Researcher: This site mixes lysines and an arginine with exposed aromatic rings, so a binder must accommodate both charge and greasy surface. The target is a molybdate transport system regulatory protein from Lachnospiraceae, possibly one domain of it.

Target sequence: MNYNYKVWLVNDDNVKFFGTGPMNLLKKTNELGSLNKAAQEMNMSYSKAFALIKKCENELSTKLLIRQVGGRDGGGSYITEEAKEFIQKYDDFNRRSNDAIKKIYNEIF

Starting nanobody: QVQLQESGGGLVQAGGSLRLSCAASGSIGGILGVTWYRQAPGKQREWVATMAFDGDTYYASSVEGRFTLSRDNAKNTVYLQMNSLKPEDTAVYYCNLDDLRGEYWGQGTQVTVSS

Predicted complex (target, then binder):
């Protein structure tokens, strides 16, 4: 017997704007230098990938991607320092939440 | 420099329709995507819909099936067709353009849906 859980971030209106999906999209975009290539690897349409980034930038009031001149398909796109910091915070939140939930699970079951 | 002009807002009864326009002018380098946001009084601005450079579209779940993006490339204009409008759709609607030369915002157009 084991457990699983999922956590995501919502705004003040309880609308989801960030989770493992957007985080992985940002990480892959930075690795590949292209939002379009990252979307393709995640089996995600470019329009969905672009919309997820725009939605998250809106909720955080900051830019998450740096676009290079001439990049039409997202080529030459990399994450900002703000995005790196936010991803680190989200990873830390996930890790510490998992540790707490694991402790509770072991105490109950 | 790119200028965006939203138009097409107004007052409409619930169940009605409006078409918003976002017209781009000036030194357009290459449009990467157009996004509509909306902001109701006392609420945070919310993402509504996005059209990518290839014409593919993605919608917020609250508007999917009711709102449709289209474009006229000759006029550098994106349209948001809003059908089956609800009082909850009442907001100022903002157009955002991602161009190769930068990101641009319109001034907004008011949409009011009466019950």
């Amino acid at each position: 017997m084991n457990y699983n859980y999922k956590v995501w971030l919502v705004n003040d209106d309880n609308v989801k704007f960030f989770g493992t999906g957007p985080m992985n999209l940002l990480k892959k975009t930075n690795e590949l230098g292209s939002l379009n290539k990252a979307a393709q690897e995640m089996n995600m349409s470019y329009s969905k990938a672009f919309a997820l980034i725009k939605k998250c930038e809106n909720e955080l009031s900051t830019k998450l991607l740096i676009r290079q001149v001439g990049g039409r398909d997202g080529g030459g796109s990399y994450i900002t320092e703000e995005a790196k910091e936010f991803i680190q915070k989200y990873d830390d939140f996930n890790r510490r939440s998992n540790d707490a939930i694991k402790k509770i699970y072991n105490e109950i079951f | 420099q790119v200028q965006l002009q939203e138009s097409g807002g107004g007052l409409v009864q619930a169940g009605g329709s409006l078409r918003l326009s976002c017209a781009a002018s000036g030194s357009i380098g290459g449009i990467l995507g157009v996004t509509w946001y909306r902001q109701a009084p006392g609420k945070q601005r919310e993402w509504v819909a996005t059209m990518a450079f290839d014409g593919d579209t993605y919608y917020a779940s609250s508007v999917e099936g009711r709102f449709t993006l289209s474009r006229d490339n000759a006029k550098n204009t994106v349209y948001l067709q809003m059908n089956s409008l609800k009082p909850e759709d009442t907001a100022v609607y903002y157009c955002n353009l991602d161009d190769l030369r930068g990101e641009y915002w319109g001034q907004g157009t008011q949409v009011t849906v009466s019950s």

Modeller: All structures and effects here are computed, with no laboratory measurement behind them. Numbering is sequential along each chain, rather than by an antibody scheme. Each step alters the binder and is compared with the reference, the best design so far.

Researcher: Gly33 grazes target Phe50, and Tyr58 rests on target Lys48 and Ala51. Should p.Gly33Ala with p.Tyr58Asp be considered a predicted gain-of-binding variant?

Modeller: No, predicted binding falls sharply. No reliable pose emerges; losing either the ring's packing or glycine's flexibility could be responsible.

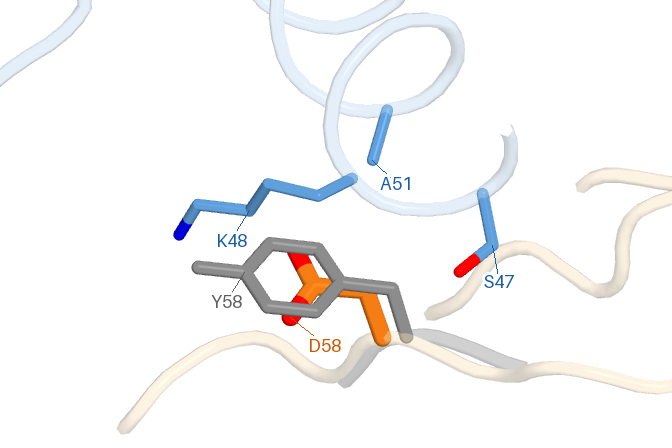
p.Tyr58Asp beside target Ser47, Lys48 and Ala51, with the old side chain gray, the new orange and target residues blue. These views use one predicted model apiece and draw its polar contacts as dashes; the text counts only contacts that most of the models share.

Researcher: Leu32 in CDR1 packs against target Arg67. Does p.Leu32Phe do anything to predicted binding?

Modeller: Yes, it weakens it greatly. The binder has no convincing placement, suggesting that a rigid ring fits poorly where leucine sits.

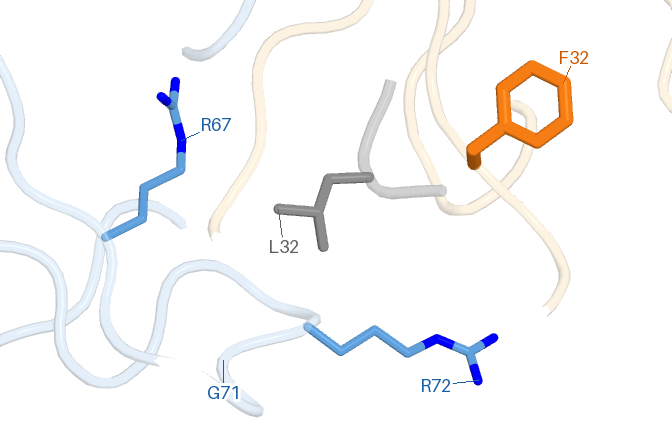
p.Leu32Phe, overlaid on the earlier pose, near target Arg67 and Arg72.

Researcher: Give a verdict on p.Leu32Tyr with p.Ala52Thr, whose alanine touches target Tyr46 and Ser47: tighter, looser or the same?

Modeller: Much looser, as predicted, with no dependable pose. Another ring at 32 may suffice to explain it, though threonine could also crowd the helix.

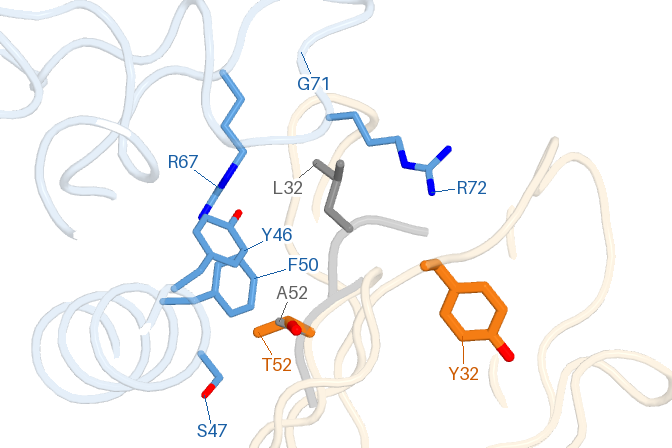
p.Leu32Tyr and p.Ala52Thr, overlaid on the earlier pose, near target Tyr46, Ser47 and Arg67.

Researcher: In CDR3, Asp98 touches target Phe50 and forms salt bridges with target Lys54 and Arg67; Leu100 brushes target Gly71. Is p.Asp98Tyr with p.Leu100Ile a predicted gain?

Modeller: No, a large loss. The pose is uncertain, plausibly because tyrosine cannot replace those charge pairs.

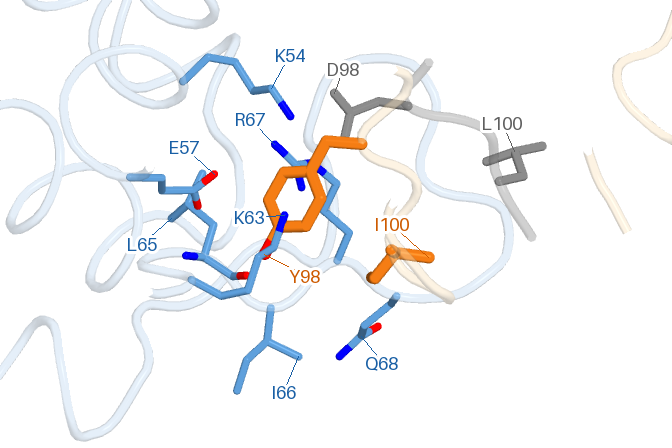
p.Asp98Tyr and p.Leu100Ile, overlaid on the earlier pose, near target Lys54 and Arg67.

Researcher: Phe53 in CDR2 leans on target Tyr46, while Asp99 has no steady contact. Does p.Phe53Pro with p.Asp99Thr affect modelled binding?

Modeller: Yes, it strengthens it, and this becomes the reference. Pro53 touches target Tyr46, Phe50 and Arg72, and binder Thr35 now meets target Lys54. Proline may brace the loop against the rings, though Thr99, still without steady contact, could help indirectly.

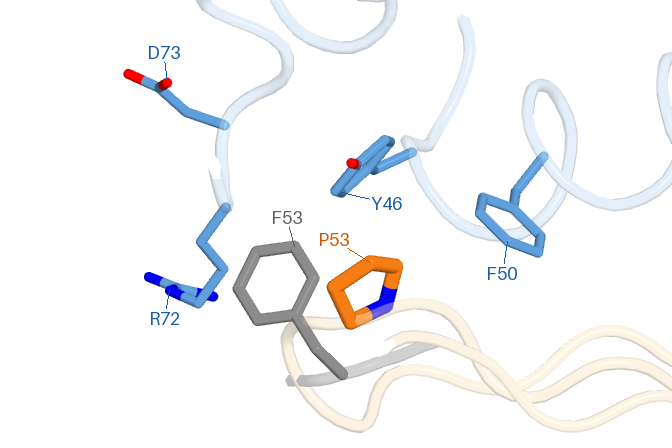
p.Phe53Pro beside target Tyr46, Phe50 and Arg72.

Researcher: Tyr58 now covers target Ser47, Lys48 and Ala51, and Asp98 keeps both salt bridges. Your verdict on p.Tyr58Ser with p.Asp98His?

Modeller: Far looser in the prediction. Ser58 hydrogen-bonds to target Ser47 but reaches neither of the others. His98 offers target Arg67 a hydrogen bond in place of the salt bridges. Both losses probably matter.

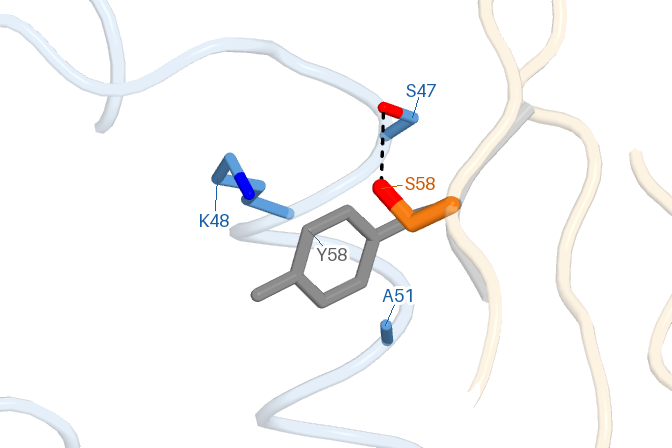
p.Tyr58Ser beside target Ser47, Lys48 and Ala51.

Researcher: Glu103 in CDR3 forms salt bridges with target Lys54 and Lys63. Should p.Glu103Tyr count as a predicted gain?

Modeller: Yes, it gains binding and is carried forward. Tyr103 packs against target Lys63 and hydrogen-bonds to the backbone of target Arg67. Exposed salt bridges often contribute little, so packing plus a backbone bond may be worth more.

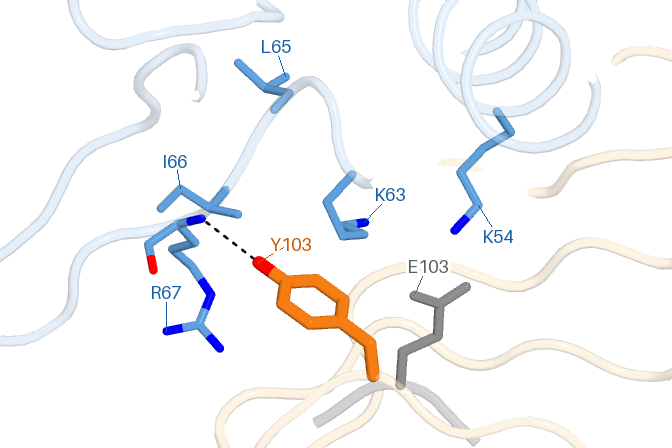
p.Glu103Tyr beside target Lys54, Lys63 and Arg67.

Researcher: Asp98 still pairs with target Lys54, and Gly102 has no lasting contact. Does p.Asp98Val with p.Gly102Arg change predicted binding?

Modeller: Yes, it weakens it severely, leaving no credible pose. Removing an acid and adding a base probably both suit this lysine-rich patch badly.

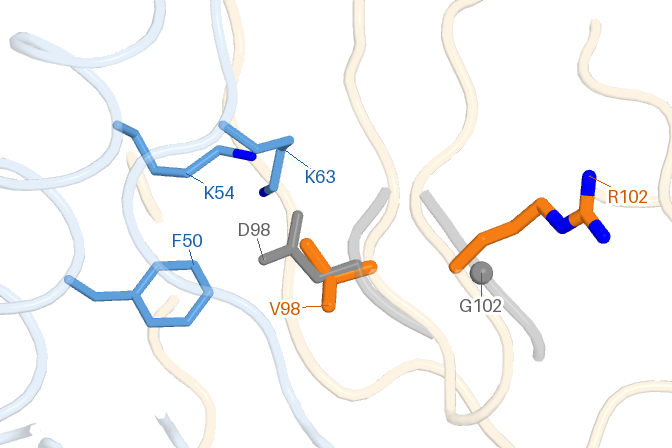
p.Asp98Val and p.Gly102Arg, overlaid on the earlier pose, near target Phe50, Lys54 and Lys63.

Researcher: Thr35 lies against target Lys54, and Tyr58 against target Ser47, Lys48 and Ala51. Tighter or looser with p.Thr35Asp and p.Tyr58Glu?

Modeller: Predicted to be much looser. With no trustworthy pose, the cause is unclear, but nearby lysines evidently do not guarantee that acids help.

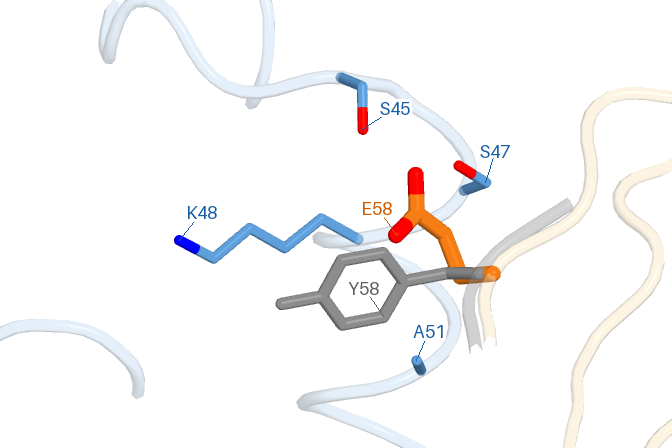
p.Tyr58Glu, overlaid on the earlier pose, near target Ser47, Lys48 and Ala51.

Researcher: Pro53 contacts target Tyr46 and Phe50; Leu100 skims target Val69. Is p.Pro53Ile with p.Leu100Phe a modelled gain?

Modeller: No, it loses heavily. Ile53 keeps only target Tyr46, Phe100 adds no real contact, and bonds to target Ser47 rearrange. CDR2 may need proline's shape.

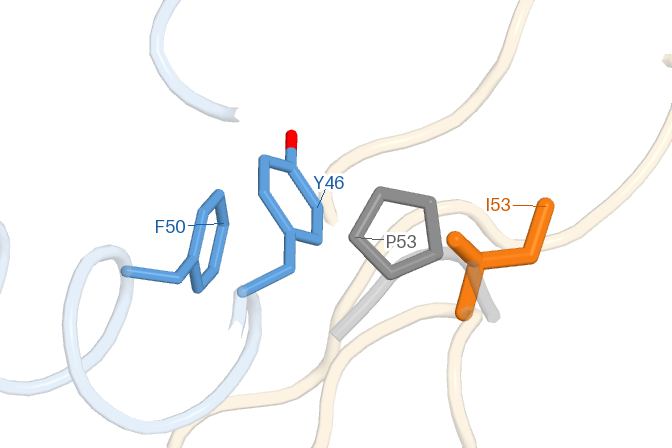
p.Pro53Ile beside target Tyr46 and Phe50.

Researcher: Asp54 touches target Tyr46, and Tyr103 holds target Lys63 and the Arg67 backbone. Does p.Asp54Glu with p.Tyr103Ile do anything?

Modeller: Yes, predicted binding weakens drastically. No firm pose remains. Isoleucine lacks tyrosine's reach and hydroxyl, a likely cost, though the longer acid may contribute.

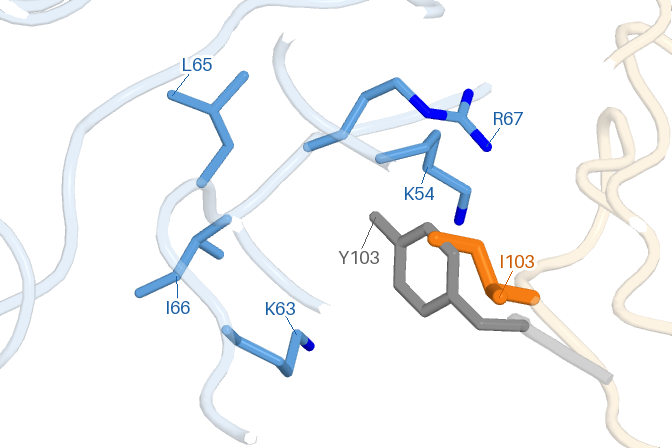
p.Tyr103Ile beside target Lys63, Ile66 and Arg67.

Researcher: Leu32 sits on target Arg67, and Asp54 on target Tyr46. What is the verdict on p.Leu32Glu with p.Asp54Phe?

Modeller: Far looser, by prediction. Glu32 forms a salt bridge with target Arg67, but Phe54 hardly meets target Tyr46, and binder Tyr37 and Trp47 each lose a contact. The binder seems to shift at a cost the new bridge cannot repay.

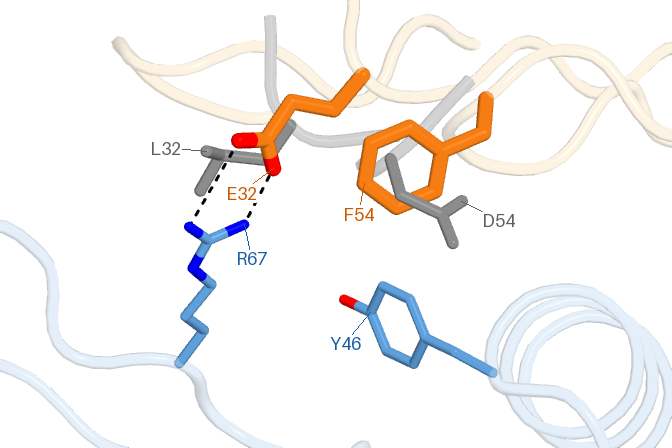
p.Leu32Glu and p.Asp54Phe beside target Arg67 and Tyr46.

Researcher: Thr50 packs on target Phe50 and Ala51, with Tyr58 alongside on target Ser47, Lys48 and Ala51. Is p.Thr50Ser with p.Tyr58Glu a predicted gain?

Modeller: Yes, and both enter the reference. Glu58 keeps all three contacts and adds a hydrogen bond to target Ser47, which binder Asp56 releases. Ser50 touches only target Phe50, which binder Ala52 now also reaches. Glutamate may combine length with polarity. Its earlier loss therefore points toward p.Thr35Asp, unless it needs Ser50 beside it.

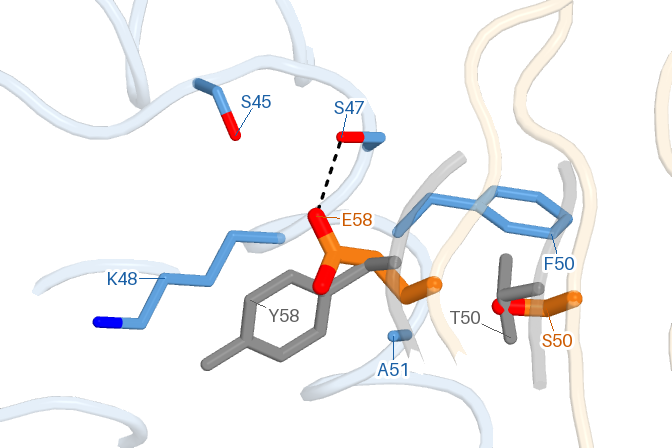
p.Thr50Ser and p.Tyr58Glu beside target Ser47, Lys48, Phe50 and Ala51.

Researcher: Thr35 meets target Lys54, while Leu100 just reaches target Arg67. Does p.Thr35Tyr with p.Leu100Tyr alter predicted binding?

Modeller: Yes, it weakens it greatly, and the pose is unresolved. Position 35 may tolerate neither bulk nor charge, though neither is tested alone.

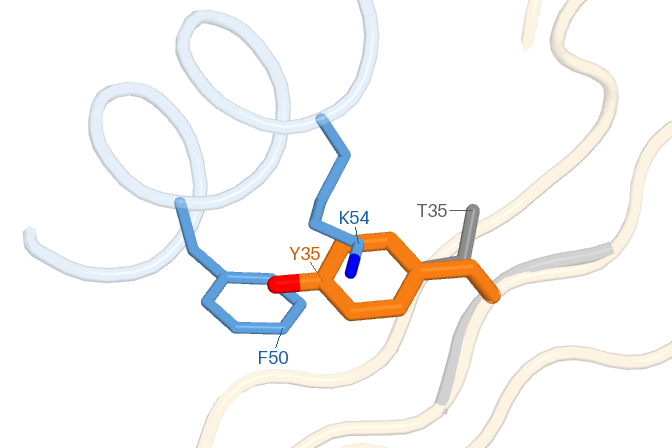
p.Thr35Tyr, overlaid on the earlier pose, near target Phe50 and Lys54.

Researcher: Gly33 and Val34 both graze target Phe50. Your verdict on p.Gly33Ala with p.Val34Met?

Modeller: Much looser in the model, without a reliable placement. Such light contacts explain little. Both variants carrying Ala33 fare badly, so CDR1 may need glycine's backbone freedom.

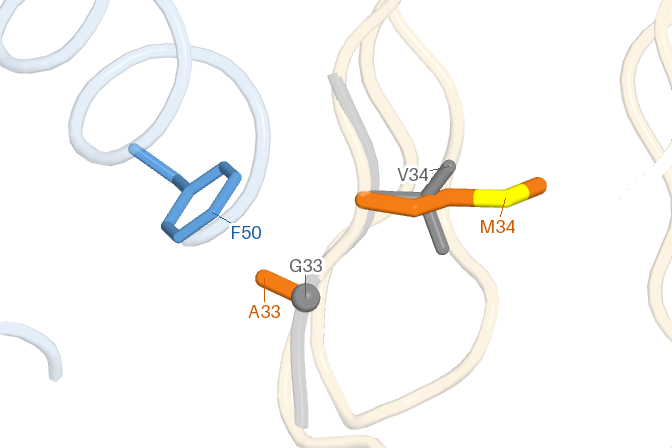
p.Gly33Ala and p.Val34Met, overlaid on the earlier pose, near target Phe50.

Researcher: Asp54 rests on target Tyr46. Should p.Asp54Trp be considered a predicted gain?

Modeller: No, it loses binding. Trp54 still touches target Tyr46, but binder Pro53 leaves target Phe50, suggesting that the larger side chain displaces the loop.

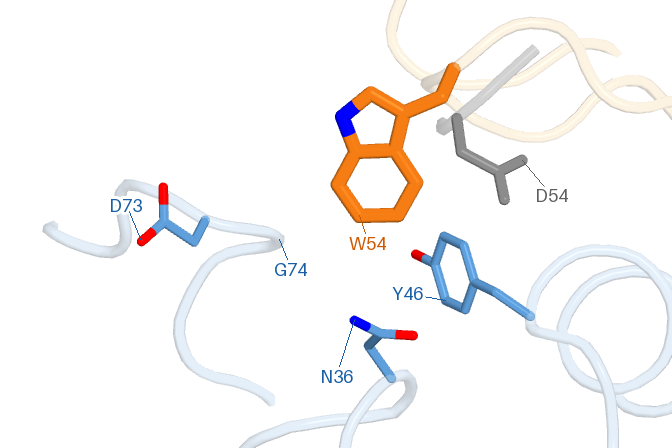
p.Asp54Trp beside target Tyr46 and Asp73.

Researcher: Met51 brushes target Phe50, and Glu58 bonds to target Ser47. Does p.Met51Phe with p.Glu58Trp affect modelled binding?

Modeller: Yes, it weakens it sharply. Phe51 adds no contact, Trp58 loses target Ser47, and distant binder Tyr103 loses its backbone bond. The extra bulk may tilt the binder.

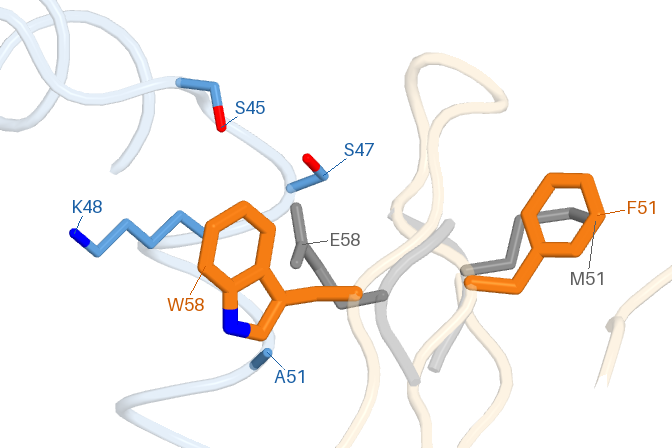
p.Glu58Trp beside target Ser47, Lys48 and Ala51.

Researcher: Pro53 spans target Tyr46 and Phe50, and Glu58 has its bond to target Ser47. Tighter or looser with p.Pro53Met and p.Glu58Phe?

Modeller: Looser, as modelled. Phe58 preserves the packing without the hydrogen bond, and Met53 misses target Phe50, as isoleucine does. Either could explain it.

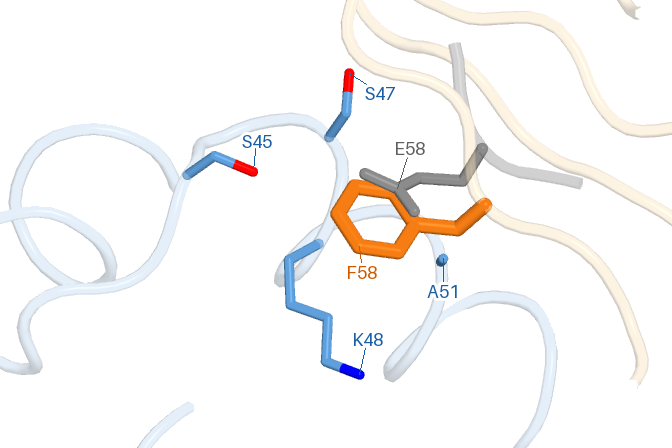
p.Glu58Phe beside target Ser47, Lys48 and Ala51.

Researcher: Asn96 hydrogen-bonds to target Lys54, and Asp98 forms a salt bridge with it. Is p.Asn96Glu with p.Asp98Trp a predicted gain?

Modeller: No, a large loss. Glu96 pairs with target Lys54 and Lys63 but approaches target Glu57, while Trp98 packs on target Phe50 and Leu65. Repulsion and the loss of Asp98 may outweigh these additions.

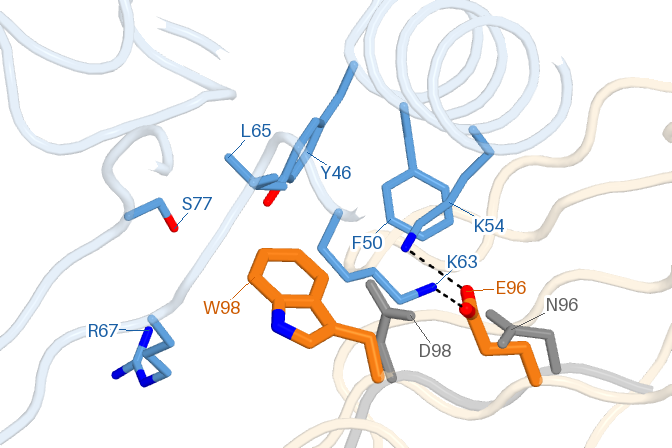
p.Asn96Glu and p.Asp98Trp beside target Phe50, Lys54, Lys63 and Leu65.

Researcher: Which design is best overall?

Modeller: The one combining p.Thr50Ser, p.Phe53Pro, p.Tyr58Glu, p.Asp99Thr and p.Glu103Tyr. It is predicted to bind far better than the start, with a confidently modelled interface.

Final sequence: QVQLQESGGGLVQAGGSLRLSCAASGSIGGILGVTWYRQAPGKQREWVASMAPDGDTEYASSVEGRFTLSRDNAKNTVYLQMNSLKPEDTAVYYCNLDTLRGYYWGQGTQVTVSS

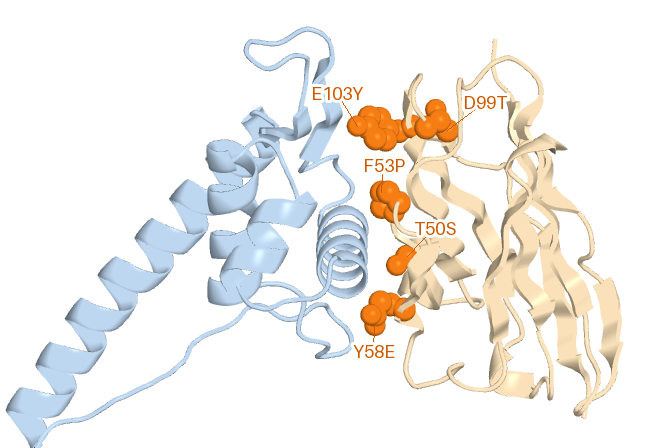
The final complex, with the target pale blue, the binder pale orange and substituted side chains as orange spheres.

Researcher: What does this target want from a binder?

Modeller: The predictions favor compact CDR2 residues, Ser50, Ala52, Pro53 and Asp54, against target Tyr46, Ser47 and Phe50. Binder position 58 suits a side chain long enough to cover target Lys48 and Ala51 while bonding to target Ser47, as glutamate does. Target Lys54 is best met by binder Thr35, Asn96 and the acid Asp98. Binder Tyr103 supplies a ring for target Lys63 and Ile66 and a bond to the Arg67 backbone, while binder Leu32 packs against that arginine. Framework residues Tyr37, Gln44, Arg45 and Trp47, never varied, complete the interface around target Asp12, Lys55 and Asn58.

The predictions argue against rings at binder positions 32 and 54. Less certainly, since these substitutions come in pairs, they discourage replacing Gly33, Thr35 or Asp98, or adding acids merely because a target lysine is near.